Design review of a minibinder against a Malvaceae NAC domain-containing protein

This site posed a mixed chemical problem: an exposed strand edge ran beside an aromatic patch, while the surface beyond was rich in arginine and lysine. The target was a NAC domain-containing protein from Malvaceae, possibly a single domain of it, and the binder had 93 residues. All structures and outcomes here were computed, and none was measured.

Target sequence: MAAALVSDDNFLDEYENKALPIGYRFVPRDHELISFYLFNKIKGFQLPFDVIKNIDFYYLDPFHFSPCEFKHGRKNNEAYYFTKTKEIRSKMDRIERHTRNGYWKSCGKAEEIKHRDRIIGLKRLFVFHWRIPELGFGKWVMHEFSIHPTFLVPHPLLDEKIKAKIHRCVICRIVNRECSYGV

Starting binder: MTKENVKKLAKVPGIRPIPNELDDEIEERAEDAEEEVIEEYAGLDMDNAREELQKELGTEDVSDEEVEEFYKSKNEELKQAMKEASEKVIEEA

The two are predicted to dock like this:
Amino acid sequence: MAAALVSDDNFLDEYENKALPIGYRFVPRDHELISFYLFNKIKGFQLPFDVIKNIDFYYLDPFHFSPCEFKHGRKNNEAYYFTKTKEIRSKMDRIERHTRNGYWKSCGKAEEIKHRDRIIGLKRLFVFHWRIPELGFGKWVMHEFSIHPTFLVPHPLLDEKIKAKIHRCVICRIVNRECSYGV
Amino acid sequence: MTKENVKKLAKVPGIRPIPNELDDEIEERAEDAEEEVIEEYAGLDMDNAREELQKELGTEDVSDEEVEEFYKSKNEELKQAMKEASEKVIEEA
Repeated sequence: MAAALVSDDNFLDEYENKALPIGYRFVPRDHELISFYLFNKIKGFQLPFDVIKNIDFYYLDPFHFSPCEFKHGRKNNEAYYFTKTKEIRSKMDRIERHTRNGYWKSCGKAEEIKHRDRIIGLKRLFVFHWRIPELGFGKWVMHEFSIHPTFLVPHPLLDEKIKAKIHRCVICRIVNRECSYGV
Repeated sequence: MTKENVKKLAKVPGIRPIPNELDDEIEERAEDAEEEVIEEYAGLDMDNAREELQKELGTEDVSDEEVEEFYKSKNEELKQAMKEASEKVIEEA
């Protein structure tokens, strides 16, 4: 059970469902997103500060998100979301995740994320393309973070169906490159 | 805010105090420059890398190993371009 921070004391309970204080930002490292936020979300543990909202990310086009309303990022044009994908294991480097009026197209190979010499997750870069080419692409960029398929976090007896379900839970970090910090 | 409260918040993964206003602006501009470089490499995959290598060498006869090394070289080029873009913003600030 227990992520490392949960096992030491209960100061994190103090921050459950609280807003992040003024003067602080949410700038997690890639391994922190995976090993703490994604892992604890999958395990059903409450997370401090409600900074990563759970939404049906791929159901909506990116202009329905309001990254400017997430005031705690490195810039006021980014936001983090939990979501689930339909399929994580793909043999192709070209992954497209479709929305109503466009799609997120993967860019390059997935990056393996390491922590303490273990591969714990994957990071995939996506660029949004409108289905109508005249509307363009590249205004929205997103990184999708997932648990690495070979990483069996303390449930080695879970069957393959449950494991596949766990690996579909991801964090999306979306950036609106045309939002100049608050527009 | 006390030093003790600041230390408690710093234990929460990914929670960081805001740096001074100038350093924050410089960091944000550097990150923007990196993102612009990333967009230029959008869509790169092994198929695109193969086509580009064939064009550069003037032959369709390229091995999977040659394509893989070229693809790795392009990814290293991306990393270097991101670093250079970030450093240029910092130097000019």

Initially, binder Leu9, Val12 and Ile15 covered the patch around target Tyr15, Tyr24, Phe26 and Phe49. Binder residues 14 to 18 paired with the target backbone from Gly23 to Val27. Carboxylates on the binder's second helix faced target Arg25, Arg74, Lys75 and Arg177, and its fourth helix reached target Lys109. Every mutation below was in the binder and was made on the working design, the best one at that point.

Trial 1. With glutamate 28 to threonine and aspartate 32 to tryptophan, predicted binding was essentially unchanged, and neither was kept. These second-helix positions gave up salt bridges to target Arg25 and Lys75, while the tryptophan settled against target Ser180 and Tyr181. New packing may have offset the lost charge pairs.

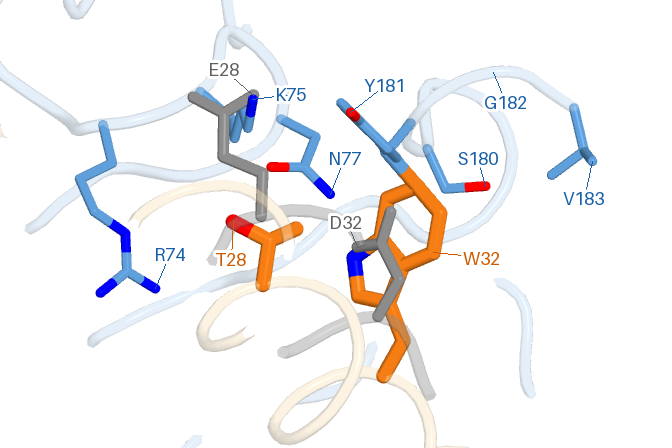
Glutamate 28 to threonine and aspartate 32 to tryptophan near target Lys75 and Tyr181, with old side chains gray, new ones orange and target residues blue. Only one of the repeated predictions is pictured each time, with dashes for its possible hydrogen bonds; some don't hold up in repeat predictions, and the text doesn't count them.

Trial 2. Isoleucine 18 to aspartate with asparagine 75 to serine ranked better and became the working design. Just past the binder's strand, Asp18 kept the backbone hydrogen bond to target Gly23 and added a salt bridge to target Arg25. On the fourth helix, where asparagine had made no lasting contact, serine lay against target Gly108 and Lys109 and hydrogen-bonded to the latter's backbone. Either gain could explain the result.

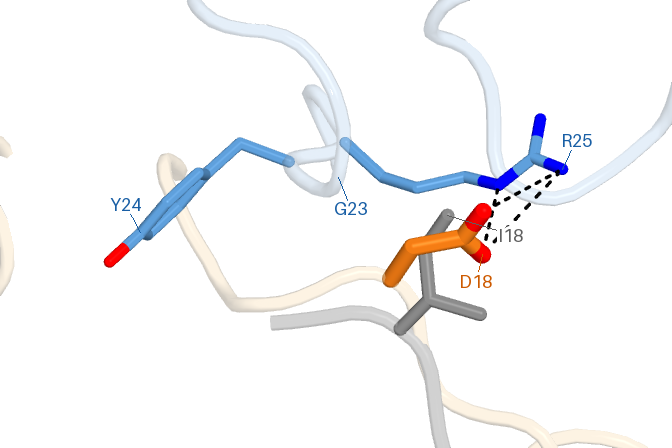
Isoleucine 18 to aspartate beside target Gly23, Tyr24 and Arg25.

Trial 3. Proline 19 to isoleucine and glutamate 35 to isoleucine left the ranking about level and were not adopted. Binder loop position 19 had little contact either way. On the second helix, Ile35 preserved packing against target Val175 and Arg177 without the salt bridges to Lys75 and Arg177, suggesting that those bridges were dispensable.

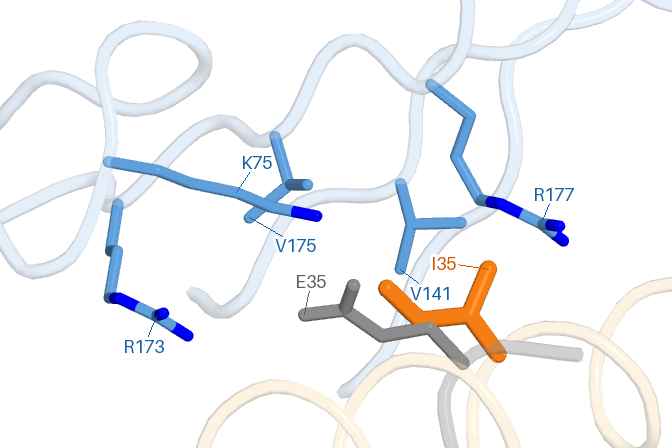
Glutamate 35 to isoleucine near target Lys75, Val175 and Arg177.

Trial 4. Aspartate 18 to proline and serine 75 to asparagine reduced predicted binding and were dropped. The binder could not be placed reliably, so its new contacts were unknown. Proline has neither an amide hydrogen for backbone pairing nor a charge for target Arg25, and asparagine may have fitted less well against target Gly108 and Lys109.

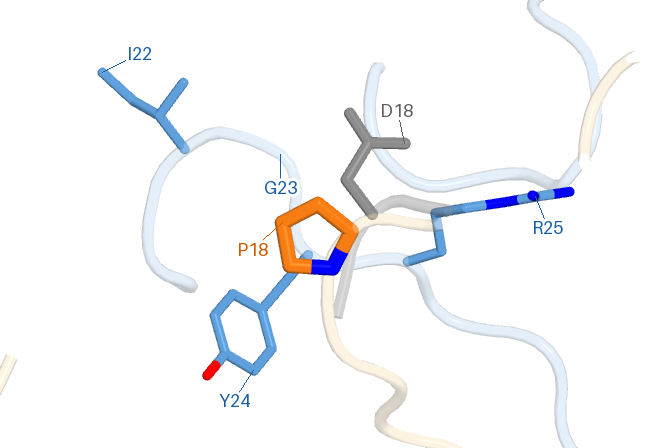
Aspartate 18 to proline beside target Gly23, Tyr24 and Arg25.

Trial 5. After glycine 14 to isoleucine and proline 17 to isoleucine, the modelled interface deteriorated sharply, and the pair was rejected. The glycine had paired with the backbone of target Val27, and the proline had rested on target Tyr24. No dependable arrangement emerged, though a branched side chain replacing glycine could plausibly have crowded the strand pairing.

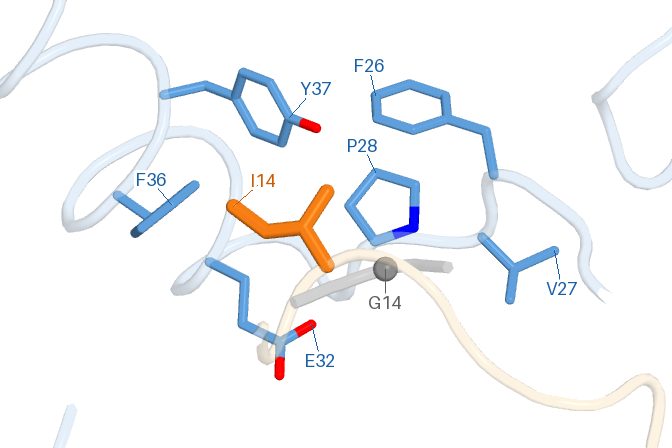
Glycine 14 to isoleucine among target Phe26, Val27 and Glu32.

Trial 6. Leucine 9 to phenylalanine with glutamate 31 to leucine ranked far worse and was discarded. The binding geometry became uncertain. Phenylalanine may have been too bulky for the first-helix leucine's place among target Tyr15, Pro21, Tyr24 and Phe49. The other mutation removed a charge that had paired with target Arg74 and Arg173.

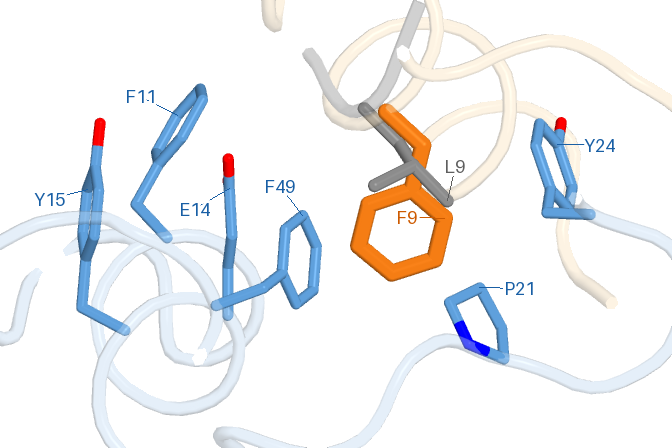
Leucine 9 to phenylalanine among target Tyr15, Pro21, Tyr24 and Phe49.

Trial 7. Methionine 1 to leucine and aspartate 47 to serine were expected to reduce affinity greatly and were set aside. The terminal methionine had touched target Pro21 and Tyr24, while the third-helix aspartate had hydrogen-bonded to target Ser106. Without a trustworthy structure of the variant, the size of the loss went unexplained.

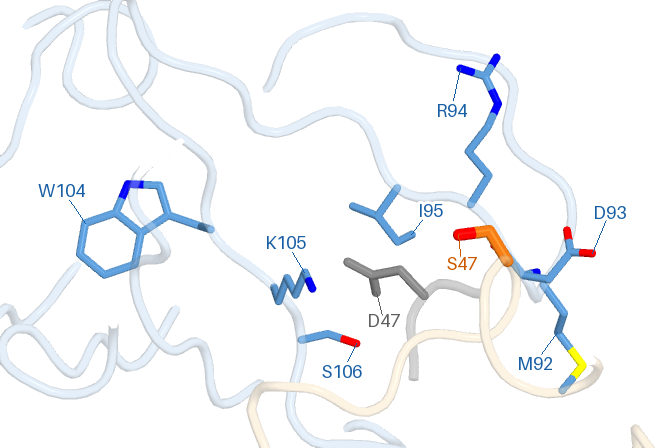
Aspartate 47 to serine near target Arg94 and Ser106, with the variant overlaid on the earlier design's pose.

Trial 8. With aspartate 24 to glutamine and tyrosine 71 to phenylalanine, the modelled interface improved greatly, and both were carried forward. Binder position 24 only grazed target Arg74 before and after. On the fourth helix, Phe71 stayed against target Gly108 and Lys109 but lost tyrosine's hydrogen bonds to their backbone. Elsewhere, binder Arg16 regained a salt bridge to target Glu32, and binder Asp18 met target Tyr24. Contacts at the mutated positions did not explain so large a gain.

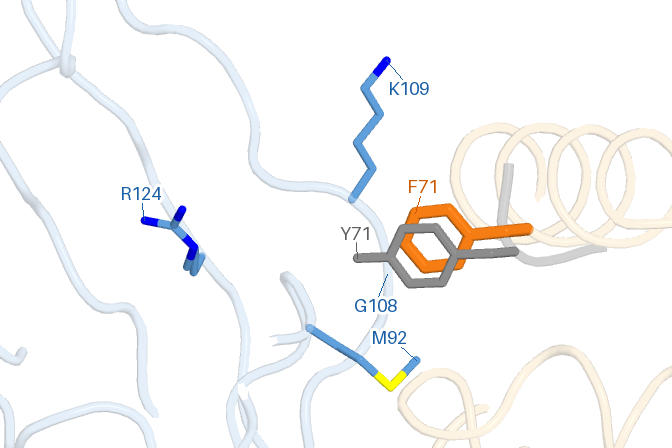
Tyrosine 71 to phenylalanine beside target Gly108 and Lys109.

Trial 9. Leucine 9 to glycine and phenylalanine 71 to glutamine ranked worse, so the working design stood. Glycine left the aromatic patch with only a faint contact to target Phe49, and glutamine held target Lys109 but not Gly108. Reduced nonpolar packing at either site was a likely cause.

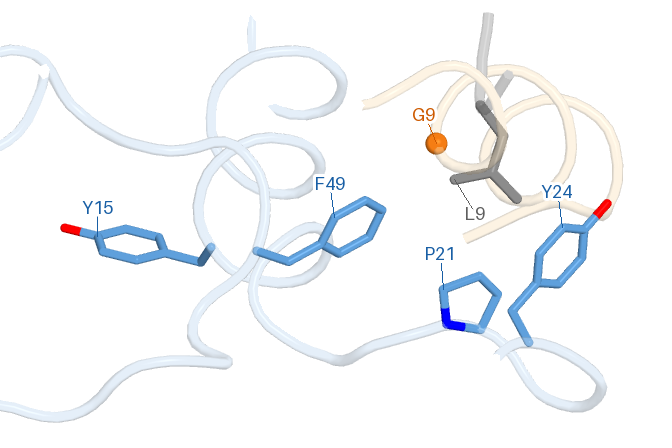
Leucine 9 to glycine facing target Tyr15, Pro21, Tyr24 and Phe49.

Trial 10. For proline 17 to lysine with serine 75 to asparagine, predicted binding was much reduced, and neither was retained. The complex was too uncertain to read. Lysine replaced a rigid ring on target Tyr24 with a flexible cation, while asparagine may have disturbed the serine's hydrogen bond to target Lys109.

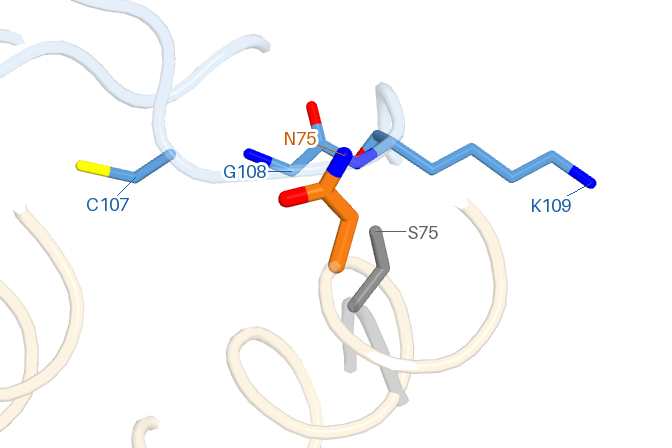
Serine 75 to asparagine near target Gly108 and Lys109, with the variant overlaid on the earlier design's pose.

Trial 11. Asparagine 5 to histidine and aspartate 32 to leucine were expected to reduce affinity and were left out. Binder position 5 remained at the fringe of target Tyr15. Leucine exchanged the salt bridge to target Lys75 for contact with Tyr181, and binder Glu31 lost its bridge to target Arg74. Poorer charge pairing may have been responsible, although trial 1 had tolerated a similar exchange.

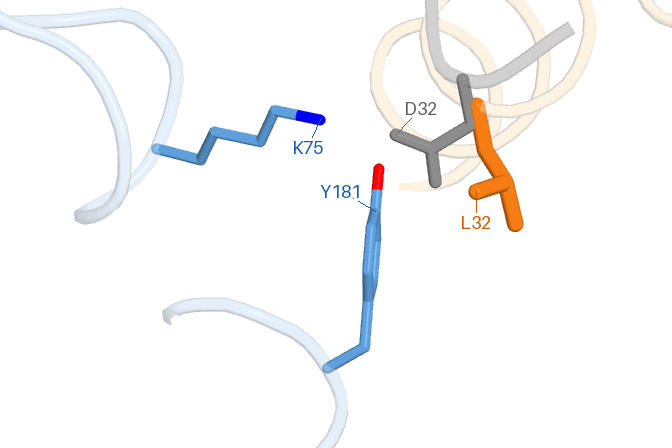
Aspartate 32 to leucine near target Lys75 and Tyr181.

Trial 12. Proline 13 to valine with aspartate 47 to glutamine ranked far worse and was rejected. The loop proline had sat against target Glu32 and Phe36, its backbone bonded to Tyr37, and the aspartate had engaged target Arg94 and Ser106. No reliable placement was found, perhaps because the proline had shaped the loop leading into the strand.

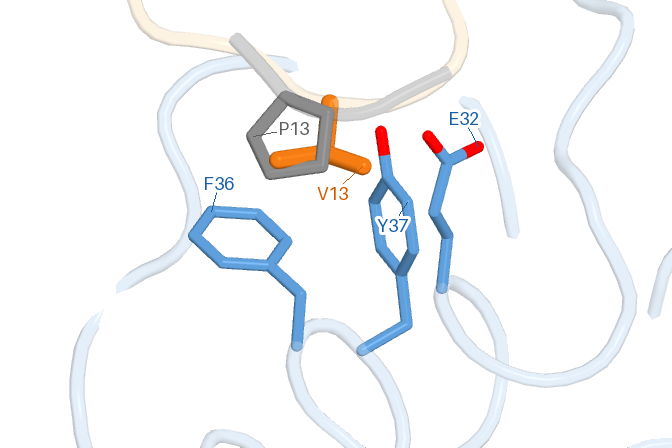
Proline 13 to valine beside target Glu32, Phe36 and Tyr37.

Trial 13. Proline 17 to leucine and proline 19 to leucine strongly reduced predicted binding and were not kept. Binder Leu17 still met target Tyr24, but position 19 left target Arg25, and binder Ile15 lost contact with target Phe26. Since position 19 had tolerated isoleucine, lost rigidity at position 17 seemed the likelier cause.

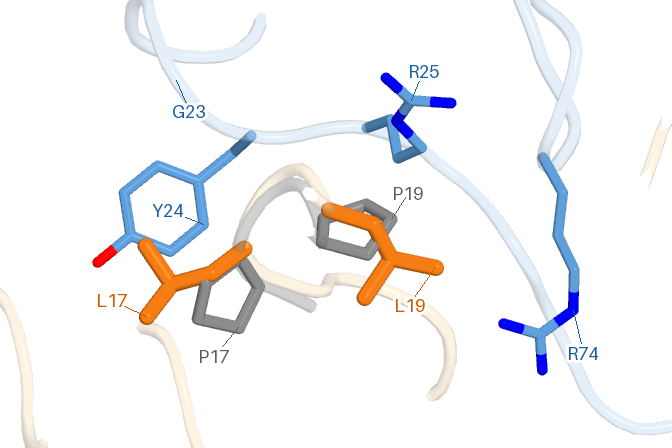
Proline 17 to leucine and proline 19 to leucine near target Tyr24, Arg25 and Arg74.

Trial 14. With arginine 16 to glutamate and aspartate 32 to glutamate, the modelled interface deteriorated severely, and both were dropped. Binder Glu16 kept its backbone pairing but switched its salt bridge from target Glu32 to target Arg25, while neighbouring Ile15 lost target Phe26. Binder position 32 still paired with target Lys75, which pointed to the charge reversal without isolating it.

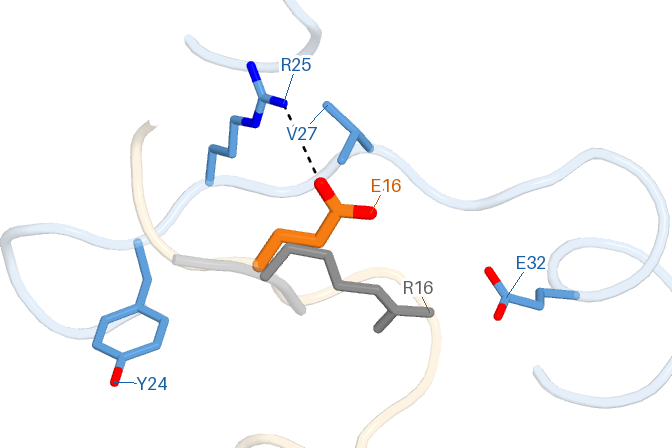
Arginine 16 to glutamate near target Arg25, Val27 and Glu32.

Trial 15. Isoleucine 15 to methionine with glutamate 39 to glutamine ranked worse and was not adopted. Methionine still reached target Leu20, Phe26 and Phe49 but missed Tyr24. Glutamine traded a salt bridge to target Arg177 for a hydrogen bond to the backbone of target Gly138. Losing either the strand-favoring branched side chain or the charge could have mattered.

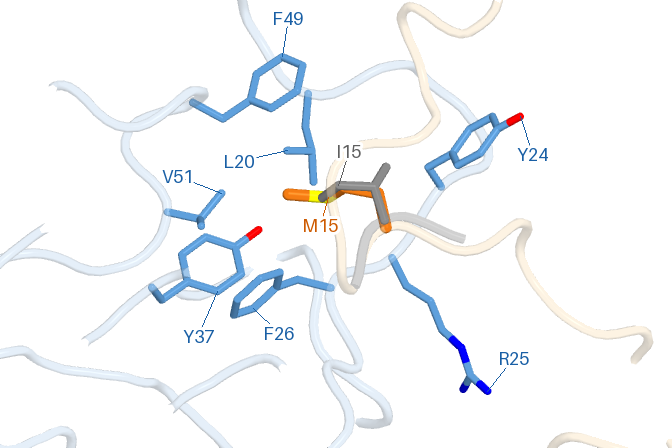
Isoleucine 15 to methionine among target Leu20, Tyr24, Phe26 and Phe49.

Trial 16. Glutamate 31 to glutamine and lysine 72 to aspartate improved predicted binding and entered the working design. Glutamine gave up a salt bridge to target Arg74 but removed a negative charge near target Glu78. On the fourth helix, aspartate formed a salt bridge to target Lys109, where lysine had made no persistent contact. Either may have improved the charge match.

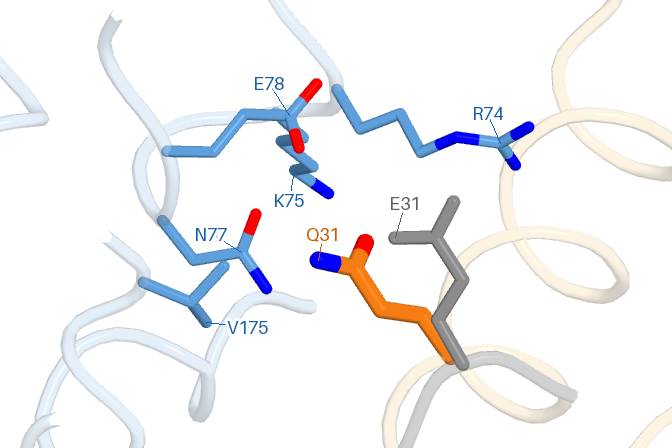
Glutamate 31 to glutamine near target Arg74, Glu78 and Val175.

Trial 17. Proline 13 to isoleucine and aspartate 45 to isoleucine were expected to reduce affinity substantially and were discarded. The variant's position on the target was unresolved. It lacked both the ring that had lain against target Phe36 and the loop carboxylate that had bridged target Arg94 and Lys105, and either loss may have contributed.

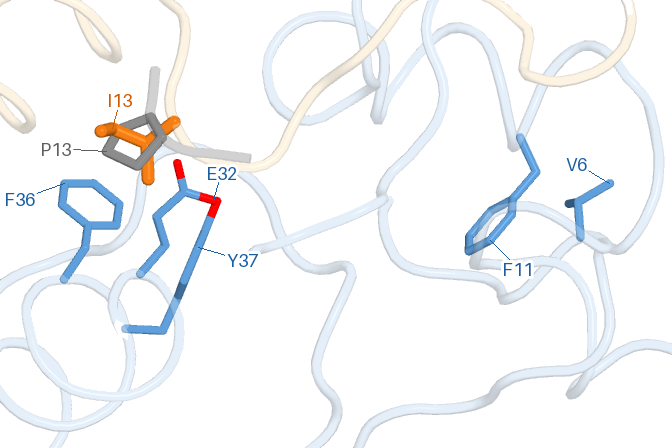
Proline 13 to isoleucine near target Glu32, Phe36 and Tyr37.

The best design came from trial 16 and ranked far better than the start, with a confidently predicted interface. It carried isoleucine 18 to aspartate, aspartate 24 to glutamine, glutamate 31 to glutamine, tyrosine 71 to phenylalanine, lysine 72 to aspartate and asparagine 75 to serine.

Final binder: MTKENVKKLAKVPGIRPDPNELDQEIEERAQDAEEEVIEEYAGLDMDNAREELQKELGTEDVSDEEVEEFFDSKSEELKQAMKEASEKVIEEA

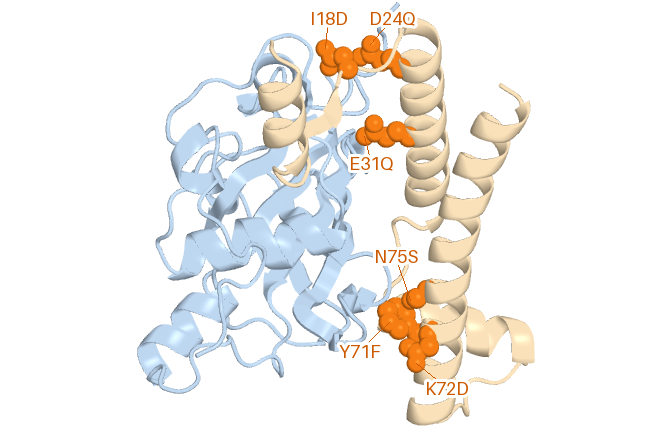
The final complex, with the target pale blue, the binder pale orange and side chains that differ from the start as orange spheres.

Because mutations came in pairs, preferences at single positions remain inferences. At the aromatic patch and strand edge, the predictions favored aliphatic binder Leu9 and Ile15, rigid Pro13 and Pro17, and glycine at 14. They also favored a positive Arg16 facing target Glu32, and an aspartate at 18 whose backbone paired with target Gly23.

On the basic surface, the favored design placed binder Glu39 by target Arg177, and binder Asp45 and Asp47 by target Arg94, but left position 31 neutral and polar near target Glu78. Around target Gly108 and Lys109, the predictions favored a phenyl ring at binder position 71, a carboxylate at 72 and a small hydroxyl side chain at 75. They argued against replacing Pro13 or Pro17, enlarging Gly14, resizing Leu9 or reversing the charge at 16, and no trial that exchanged an interface carboxylate for a hydrophobic side chain improved predicted binding.